The target was the transcription regulator GlnR N-terminal domain-containing protein from Mycobacteriales.

Target sequence: MDLLLLTADPNPESVLPSLSLLAHNVRVAPTEVSSLMEAGNADVALVDARADLAAARGLCRLLGSTGSSVPVAAVLTEGGLVAVNADWGIDEFLLPGTGPAELDARLRLLVVRTRGVAAEETSGKVTLGSWSSTRGRTPRDCVDVPST

Starting antibody Fv, numbered sequentially along each chain: VH: DVQLQESGPSLVKPSQTLSLTCSVTGDSVRNRAASWIRKFPGNRLEYMGYVLGDGTPHYNPSLKSRISITRDTSKNQYYLDLNSVTTEDTATYYCANFFMEYWGQGTLVTVSA VL: DIVLTQSPATLSVTPGNSVSLSCRASQSVGDRLHWYQQKSHESPRLLIKYASTLESGIPSRFRGRGRGTRFRLSINSVETEDFGMYFCQQSKSSTLTFGGGTKLEIK

In silico complex, binder last:
Amino acid sequence: MDLLLLTADPNPESVLPSLSLLAHNVRVAPTEVSSLMEAGNADVALVDARADLAAARGLCRLLGSTGSSVPVAAVLTEGGLVAVNADWGIDEFLLPGTGPAELDARLRLLVVRTRGVAAEETSGKVTLGSWSSTRGRTPRDCVDVPST
Amino acid sequence: DVQLQESGPSLVKPSQTLSLTCSVTGDSVRNRAASWIRKFPGNRLEYMGYVLGDGTPHYNPSLKSRISITRDTSKNQYYLDLNSVTTEDTATYYCANFFMEYWGQGTLVTVSA
Amino acid sequence: DIVLTQSPATLSVTPGNSVSLSCRASQSVGDRLHWYQQKSHESPRLLIKYASTLESGIPSRFRGRGRGTRFRLSINSVETEDFGMYFCQQSKSSTLTFGGGTKLEIK
Repeated sequence: MDLLLLTADPNPESVLPSLSLLAHNVRVAPTEVSSLMEAGNADVALVDARADLAAARGLCRLLGSTGSSVPVAAVLTEGGLVAVNADWGIDEFLLPGTGPAELDARLRLLVVRTRGVAAEETSGKVTLGSWSSTRGRTPRDCVDVPST
Repeated sequence: DVQLQESGPSLVKPSQTLSLTCSVTGDSVRNRAASWIRKFPGNRLEYMGYVLGDGTPHYNPSLKSRISITRDTSKNQYYLDLNSVTTEDTATYYCANFFMEYWGQGTLVTVSA
Repeated sequence: DIVLTQSPATLSVTPGNSVSLSCRASQSVGDRLHWYQQKSHESPRLLIKYASTLESGIPSRFRGRGRGTRFRLSINSVETEDFGMYFCQQSKSSTLTFGGGTKLEIK
């Protein structure tokens, strides 16, 4: 998937080291308002919130104002977690030390959750496989793209 | 389908304010952002600036003292105001989504005495 | 401001032949270089984003490549609907800029 990483760190690999072990395309941009243009070509936006919580919160909020439905995850230190709340407008948080399997799973789940919510808002219902087409009485395997 | 359409005067006198409206159909301007771009005679394009869904603007520094980009969510419109115009401001003006993936039809504005 | 220099200014081609358009940046833009087409009496249309990513709905005969300061747009087997203006645009700087354009016209 295509990931946008917003960071001021001169060594962007240090933000989420496990990304180097994954087969994602990572695009790095500075923590500036002008970098919001990059969100239109991303599957997930990652905001480096390790050093400046107030700036990171502002940037997360502004990502929601671009018109993109891109899911937003903040990268926080453990100490920064106490500052996170609904006002950040984020869909996920990550710790820098997150292992590659956990990181990949969280990114994949984040995309599915966000696209499912967007599909429901468009069609009036979230669908996974055939559940919505069967009216939810006899679930089938959730392997197909919803047809809503 | 989302559509953008520019409207406003086709002729403006020097020193006046150029005021244009971008009307949006098929989507809401709430939590959406828009860009303004102009094309001069001779096919030179200039990015003028944008406004985010929360109303935060950003302007090309060359225009910063003269430009205002705003929106009205109740009318589902974006606005461009350019003050103190000269003949050098004669151009076709476009609104587009923030990412410039889709554009309005454009409106020619001539600045002439 | 990052200056984008497009060449040639005009390119004449017989339909069915292939062409390549050049865009050079005054400083590195990484891959933050995009291509637009503008036909007569139409609005600009995004073709290629991030140097090489084809926008949805754009025919596969269009191909972009490059990184840093030198970029090219290729059109394999030009069709009659391809004639018009082509602009590159950079998004590395917060002050977005466009190239001067290349006019693609029938030979």

Nothing was tested in an assay; all structures and effects on binding are a model's predictions.

Under light-chain R32I and L96E, the predicted interface became far weaker. Light-chain Arg32 had formed a salt bridge with target Glu38 and a hydrogen bond to the Val28 backbone. Isoleucine could make neither, and the pose shifted. Light-chain position 96 only grazed target Met37 before and after, so the lost arginine seemed the likelier cause.

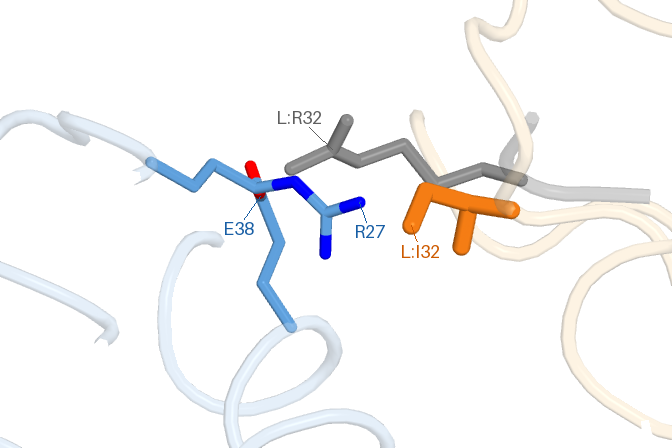
Light-chain R32I near target Arg27 and Glu38, with the old side chain gray, the new one orange and target residues blue. The close-ups each come from a single predicted structure, whose polar contacts are dashed; the description keeps to bonds found in a majority of the models.

With heavy-chain L52F and E101D and light-chain S91T, predicted binding improved, and this mutant became the running best. In CDR-H2, Leu52 had packed against only target Leu62, whereas phenylalanine also reached Val33, Leu36, Ser65 and Thr66, plausibly because a broad ring covers this largely hydrophobic patch better. Heavy-chain Ala33 gained backbone hydrogen bonds to target Ser65 and Thr66. Light-chain Thr91 added contacts with target Ser34 and Met37, while heavy-chain Asp101 made no lasting contact. The three contributions could not be separated.

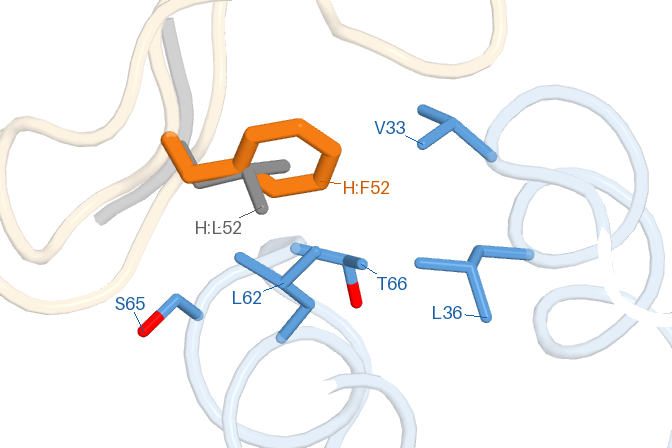
Heavy-chain L52F with target Val33, Leu36, Leu62, Ser65 and Thr66.

The mutant carrying heavy-chain N31R and light-chain T91E was probably a much worse binder, by prediction. Heavy-chain position 31 kept its backbone hydrogen bond to target Gly67. Light-chain Glu91, however, lost the bond to target Ser34 and put a negative charge beside Glu38, which suggested repulsion.

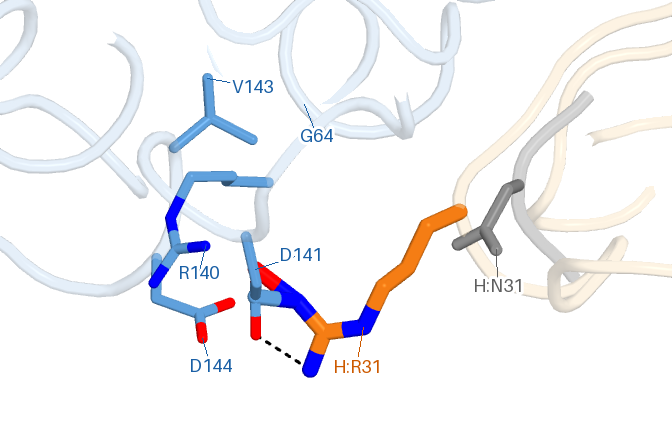
Heavy-chain N31R with target Gly64, Arg140, Asp141, Val143 and Asp144.

Swapping in heavy-chain F52I and F99L and light-chain S94N left a far weaker predicted binder, with no reliable placement on the target. Two aromatic rings had gone at once, including heavy-chain Phe99, which had rested against target Met37, Gly40 and Thr66. Light-chain Ser94 had also hydrogen-bonded to target Glu32, Val33 and Ser34, so any of the changes could have mattered.

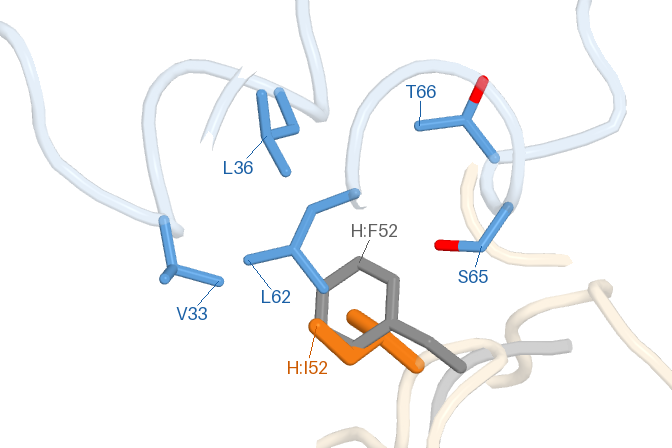
Heavy-chain F52I with target Val33, Leu36, Leu62, Ser65 and Thr66.

Under heavy-chain R32K and M100L, the modelled interface became stronger, giving a new running best. Lysine lay against target Gly67 as arginine had, and leucine gave up a faint touch on Met37, so the local contacts did not explain the gain. Elsewhere, light-chain Tyr50 regained a hydrogen bond to target Glu38 and heavy-chain Tyr47 packed against Met37, while light-chain Thr91 lost its contacts.

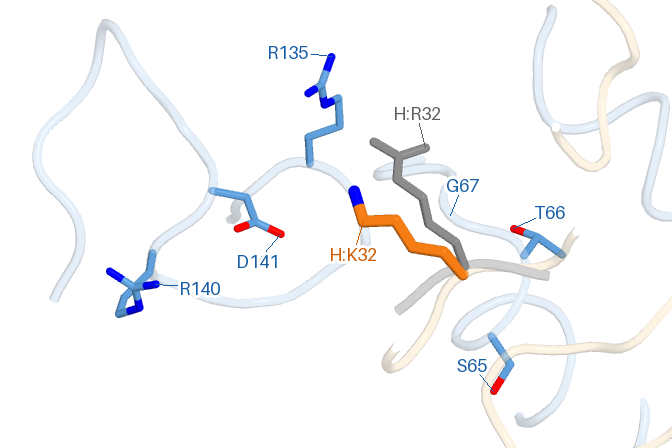
Heavy-chain R32K with target Ser65, Thr66, Gly67, Arg135, Arg140 and Asp141.

With heavy-chain F52Q and light-chain K49H and S94H, predicted binding suffered badly, and no dependable pose emerged. Glutamine brought a polar amide to the position facing the hydrophobic patch, presumably a poor match. Light-chain Lys49, in the framework, had hydrogen-bonded to target Asn41, while light-chain Ser94 was by now only marginally involved.

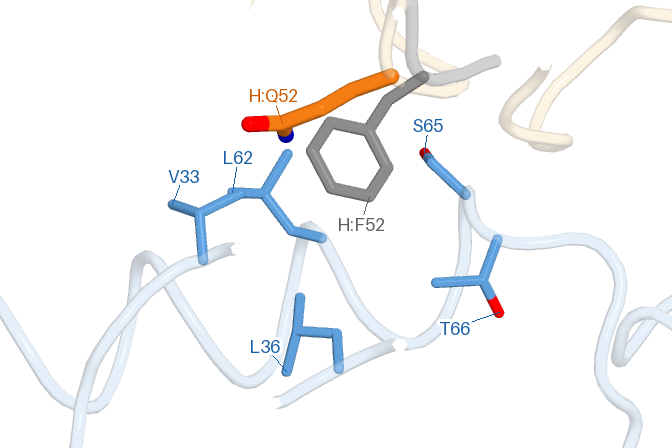
Heavy-chain F52Q with target Val33, Leu36, Leu62, Ser65 and Thr66.

Heavy-chain A33F and F99L were expected to make a much worse binder, and the model could not place it with confidence. Heavy-chain Ala33 had sat backbone to backbone with target Ser65 and Thr66, probably leaving no room for a ring. Leucine also removed the aromatic surface that had spanned target Met37, Gly40, Thr66 and Ser68.

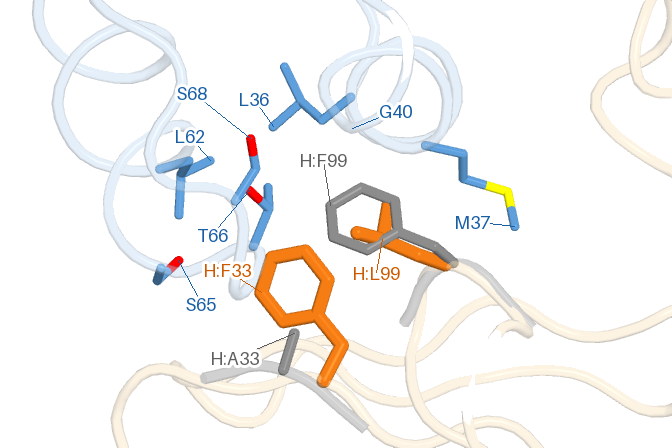
Heavy-chain F99L and A33F with target Leu36, Met37, Gly40, Leu62, Ser65, Thr66 and Ser68.

Swapping in heavy-chain A33S and F52V weakened predicted binding greatly. Valine reached only target Leu62, like the original leucine. Serine bonded to the target Ser65 backbone but lost alanine's contacts with Thr66. Both changes thinned the same part of the interface.

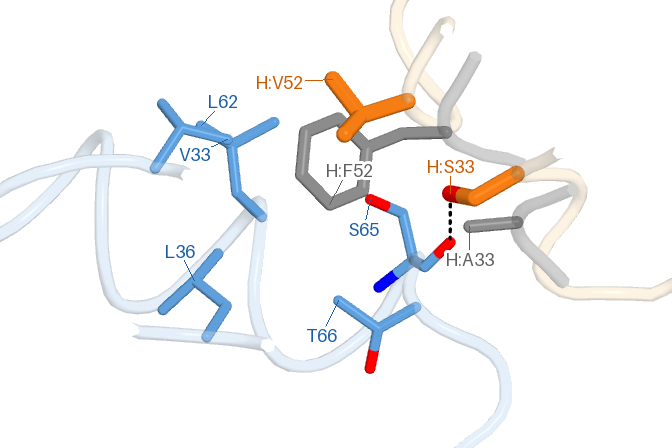
Heavy-chain F52V and A33S with target Val33, Leu36, Leu62, Ser65 and Thr66.

Under heavy-chain K32R and light-chain K92Q, the computed interface became neither clearly stronger nor weaker, and the running best stayed. Either basic side chain lay against target Gly67, and light-chain position 92 had no persistent contact. That arginine could return so easily hinted that M100L had mattered more in the earlier gain, though it was never tested alone.

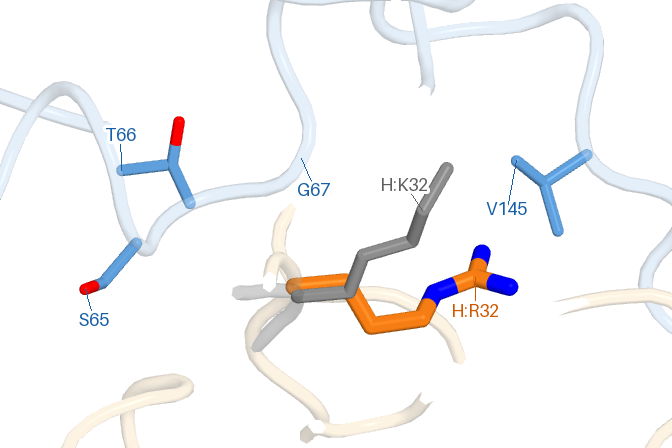
Heavy-chain K32R with target Ser65, Thr66, Gly67 and Val145.

With heavy-chain F98L and light-chain D31S, predicted binding suffered. In CDR-H3, leucine kept the contacts of Phe98 with target Met37 and Thr66 but fell short of Leu36. In CDR-L1, neutral serine gave up the salt bridge from Asp31 to target Arg27. Either loss could have accounted for the decline.

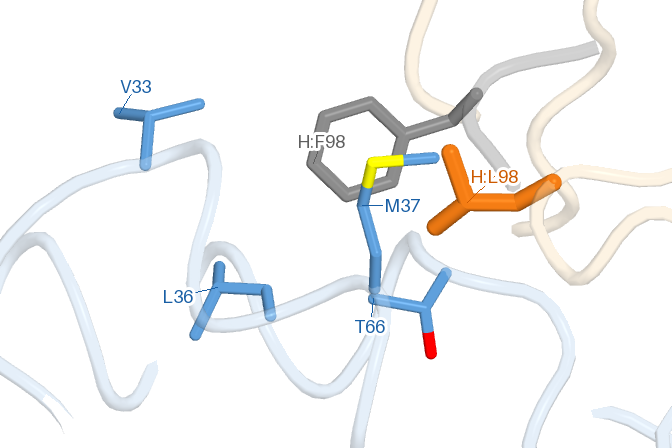
Heavy-chain F98L with target Val33, Leu36, Met37 and Thr66.

The mutant with heavy-chain F52W and G53A and light-chain Y50H was predicted to be a far worse binder. Tryptophan touched the same target residues as phenylalanine, alanine kept the backbone bond to Ser65, and histidine still bonded to Glu38, though it lost Asn41. But heavy-chain Asn31 lost its bond to target Gly67, and heavy-chain Tyr47 and Tyr50 came off Met37. The added bulk in CDR-H2 may have disturbed the surrounding fit.

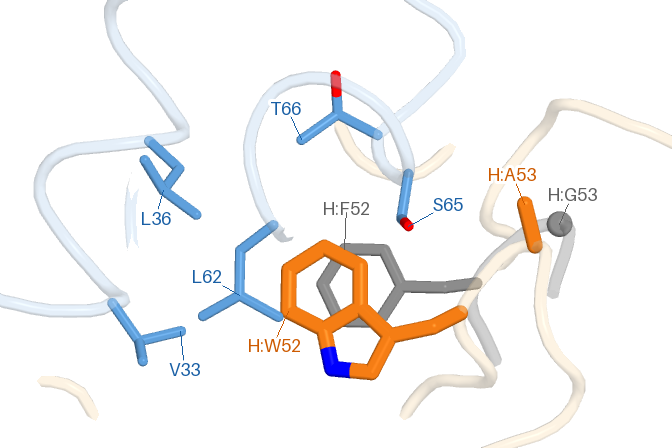
Heavy-chain F52W and G53A with target Val33, Leu36, Leu62, Ser65 and Thr66.

Swapping in heavy-chain N31S and light-chain R32D left a much weaker predicted binder, without a trustworthy pose. Heavy-chain Asn31 had bound through its backbone, which serine could in principle also do. The charge reversal was more suspect, since it replaced the salt-bridge partner of target Glu38 with another acid.

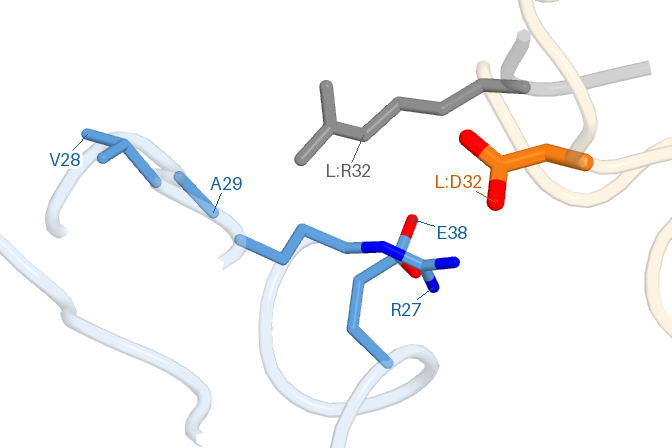
Light-chain R32D with target Arg27, Val28, Ala29 and Glu38.

Under heavy-chain A33T and G53F, the modelled interface became far weaker, and no binding position was well supported. Both original residues were tiny and had hydrogen-bonded to target Ser65, backbone to backbone. A branched side chain and a ring probably obstructed that close approach.

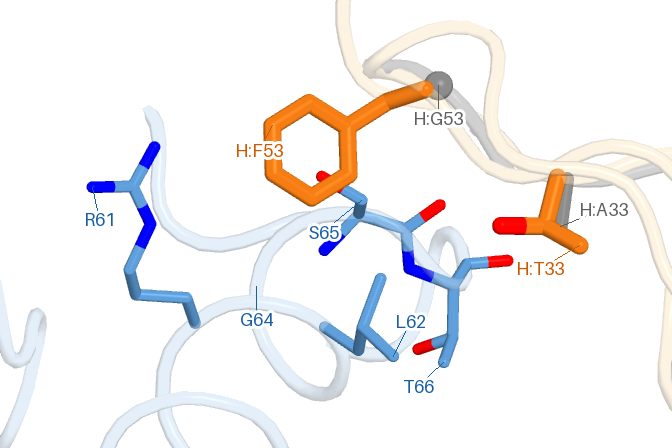
Heavy-chain A33T and G53F with target Arg61, Leu62, Gly64, Ser65 and Thr66.

With heavy-chain F52K, G53L and F98W, predicted binding fell sharply, again with no credible pose. These changes put a charge at the position facing the hydrophobic patch, added bulk beside target Ser65 and enlarged the ring that had contacted Leu36, Met37 and Thr66. Any of them might have spoiled the fit.

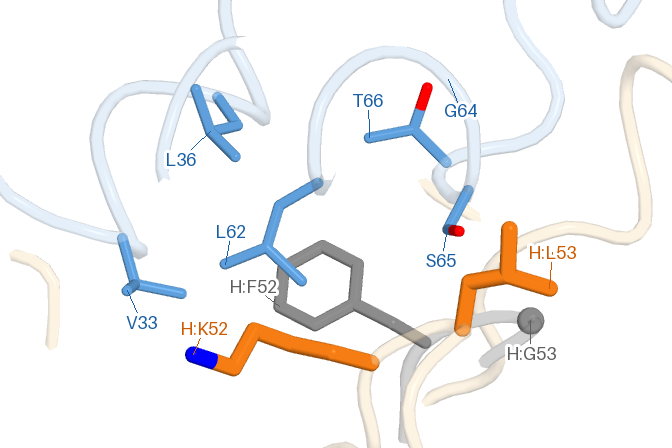
Heavy-chain F52K and G53L with target Val33, Leu36, Leu62, Gly64, Ser65 and Thr66.

Heavy-chain D54E and F98Y probably made a worse binder, according to the model. Locally, both gained contacts: the longer glutamate engaged target Leu62 and Ser65, and tyrosine added a hydrogen bond to the Met37 backbone. New contacts also appeared with target Ser130 and Trp131. Yet heavy-chain Tyr47 and Tyr50 no longer packed against target Met37, a loss that may have outweighed the additions.

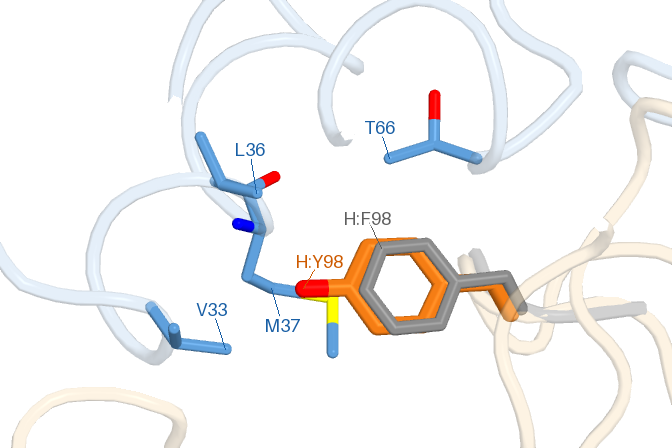
Heavy-chain F98Y with target Val33, Leu36, Met37 and Thr66.

Swapping in heavy-chain F98Y and light-chain D31G and R32S left the antibody a far weaker predicted binder. The new tyrosine again bonded to the target Met37 backbone while heavy-chain Tyr47 and Tyr50 lost that residue, suggesting a recurring trade. The light chain also gave up both salt bridges, to target Arg27 and Glu38, and its new serine kept only a hydrogen bond to Glu38.

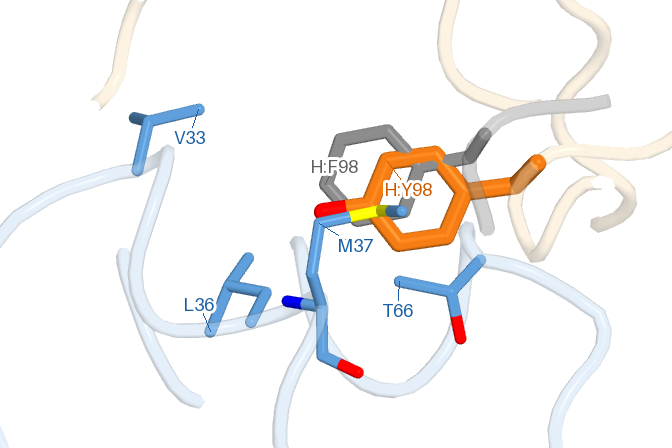
Heavy-chain F98Y with target Val33, Leu36, Met37 and Thr66.

Under heavy-chain N31E and F52R and light-chain R32K, the predicted interface became far weaker, and the pose was uncertain. Glutamate added a charge where the binder had met target Gly67, and arginine was an unlikely partner for Val33, Leu36 and Leu62. Lysine preserved the light-chain charge but perhaps could not bridge target Glu38 and the Val28 backbone as a guanidinium group had.

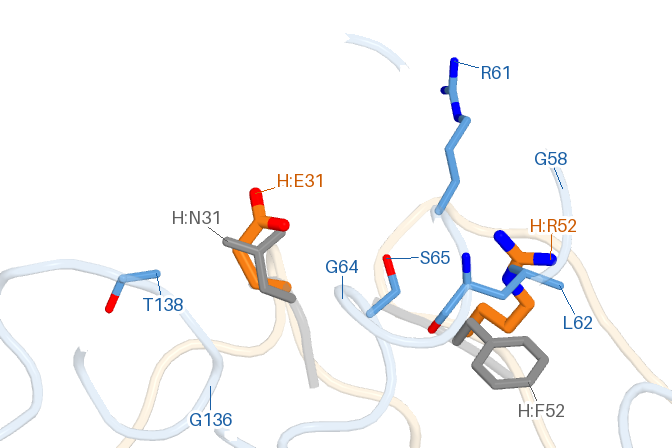
Heavy-chain F52R and N31E with target Gly58, Arg61, Leu62, Gly64, Ser65, Gly136 and Thr138.

The best design overall carried heavy-chain R32K, L52F, M100L and E101D with light-chain S91T. It had a confidently modelled interface and was predicted to bind far better than the starting antibody.

Final sequence: VH: DVQLQESGPSLVKPSQTLSLTCSVTGDSVRNKAASWIRKFPGNRLEYMGYVFGDGTPHYNPSLKSRISITRDTSKNQYYLDLNSVTTEDTATYYCANFFLDYWGQGTLVTVSA VL: DIVLTQSPATLSVTPGNSVSLSCRASQSVGDRLHWYQQKSHESPRLLIKYASTLESGIPSRFRGRGRGTRFRLSINSVETEDFGMYFCQQTKSSTLTFGGGTKLEIK

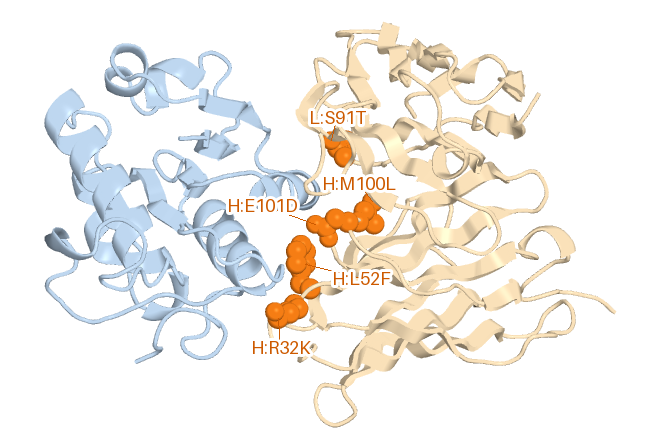
The final complex, with the target pale blue, the binder pale orange and side chains that differ from the start as orange spheres.

Because changes always came in groups, the preferences at single positions remained inferences. The predictions favored an aromatic core: phenylalanine at heavy-chain 52 over target Val33, Leu36 and Leu62, and heavy-chain Phe98, Phe99, Tyr47 and Tyr50 around target Met37. They favored heavy-chain Ala33 and Gly53, small enough to let the backbone pair with target Ser65 and Thr66, with heavy-chain Asn31 bonding to Gly67 and either lysine or arginine at heavy-chain 32. On the polar side, they favored light-chain Asp31 opposite target Arg27, light-chain Arg32 and Tyr50 at target Glu38, and light-chain Lys49 at target Asn41.

By the same predictions, the things to avoid were smaller, polar, charged or bulkier replacements for the three phenylalanines, larger residues at heavy-chain 33 and 53, loss of the light-chain salt bridges, and an acid facing target Glu38.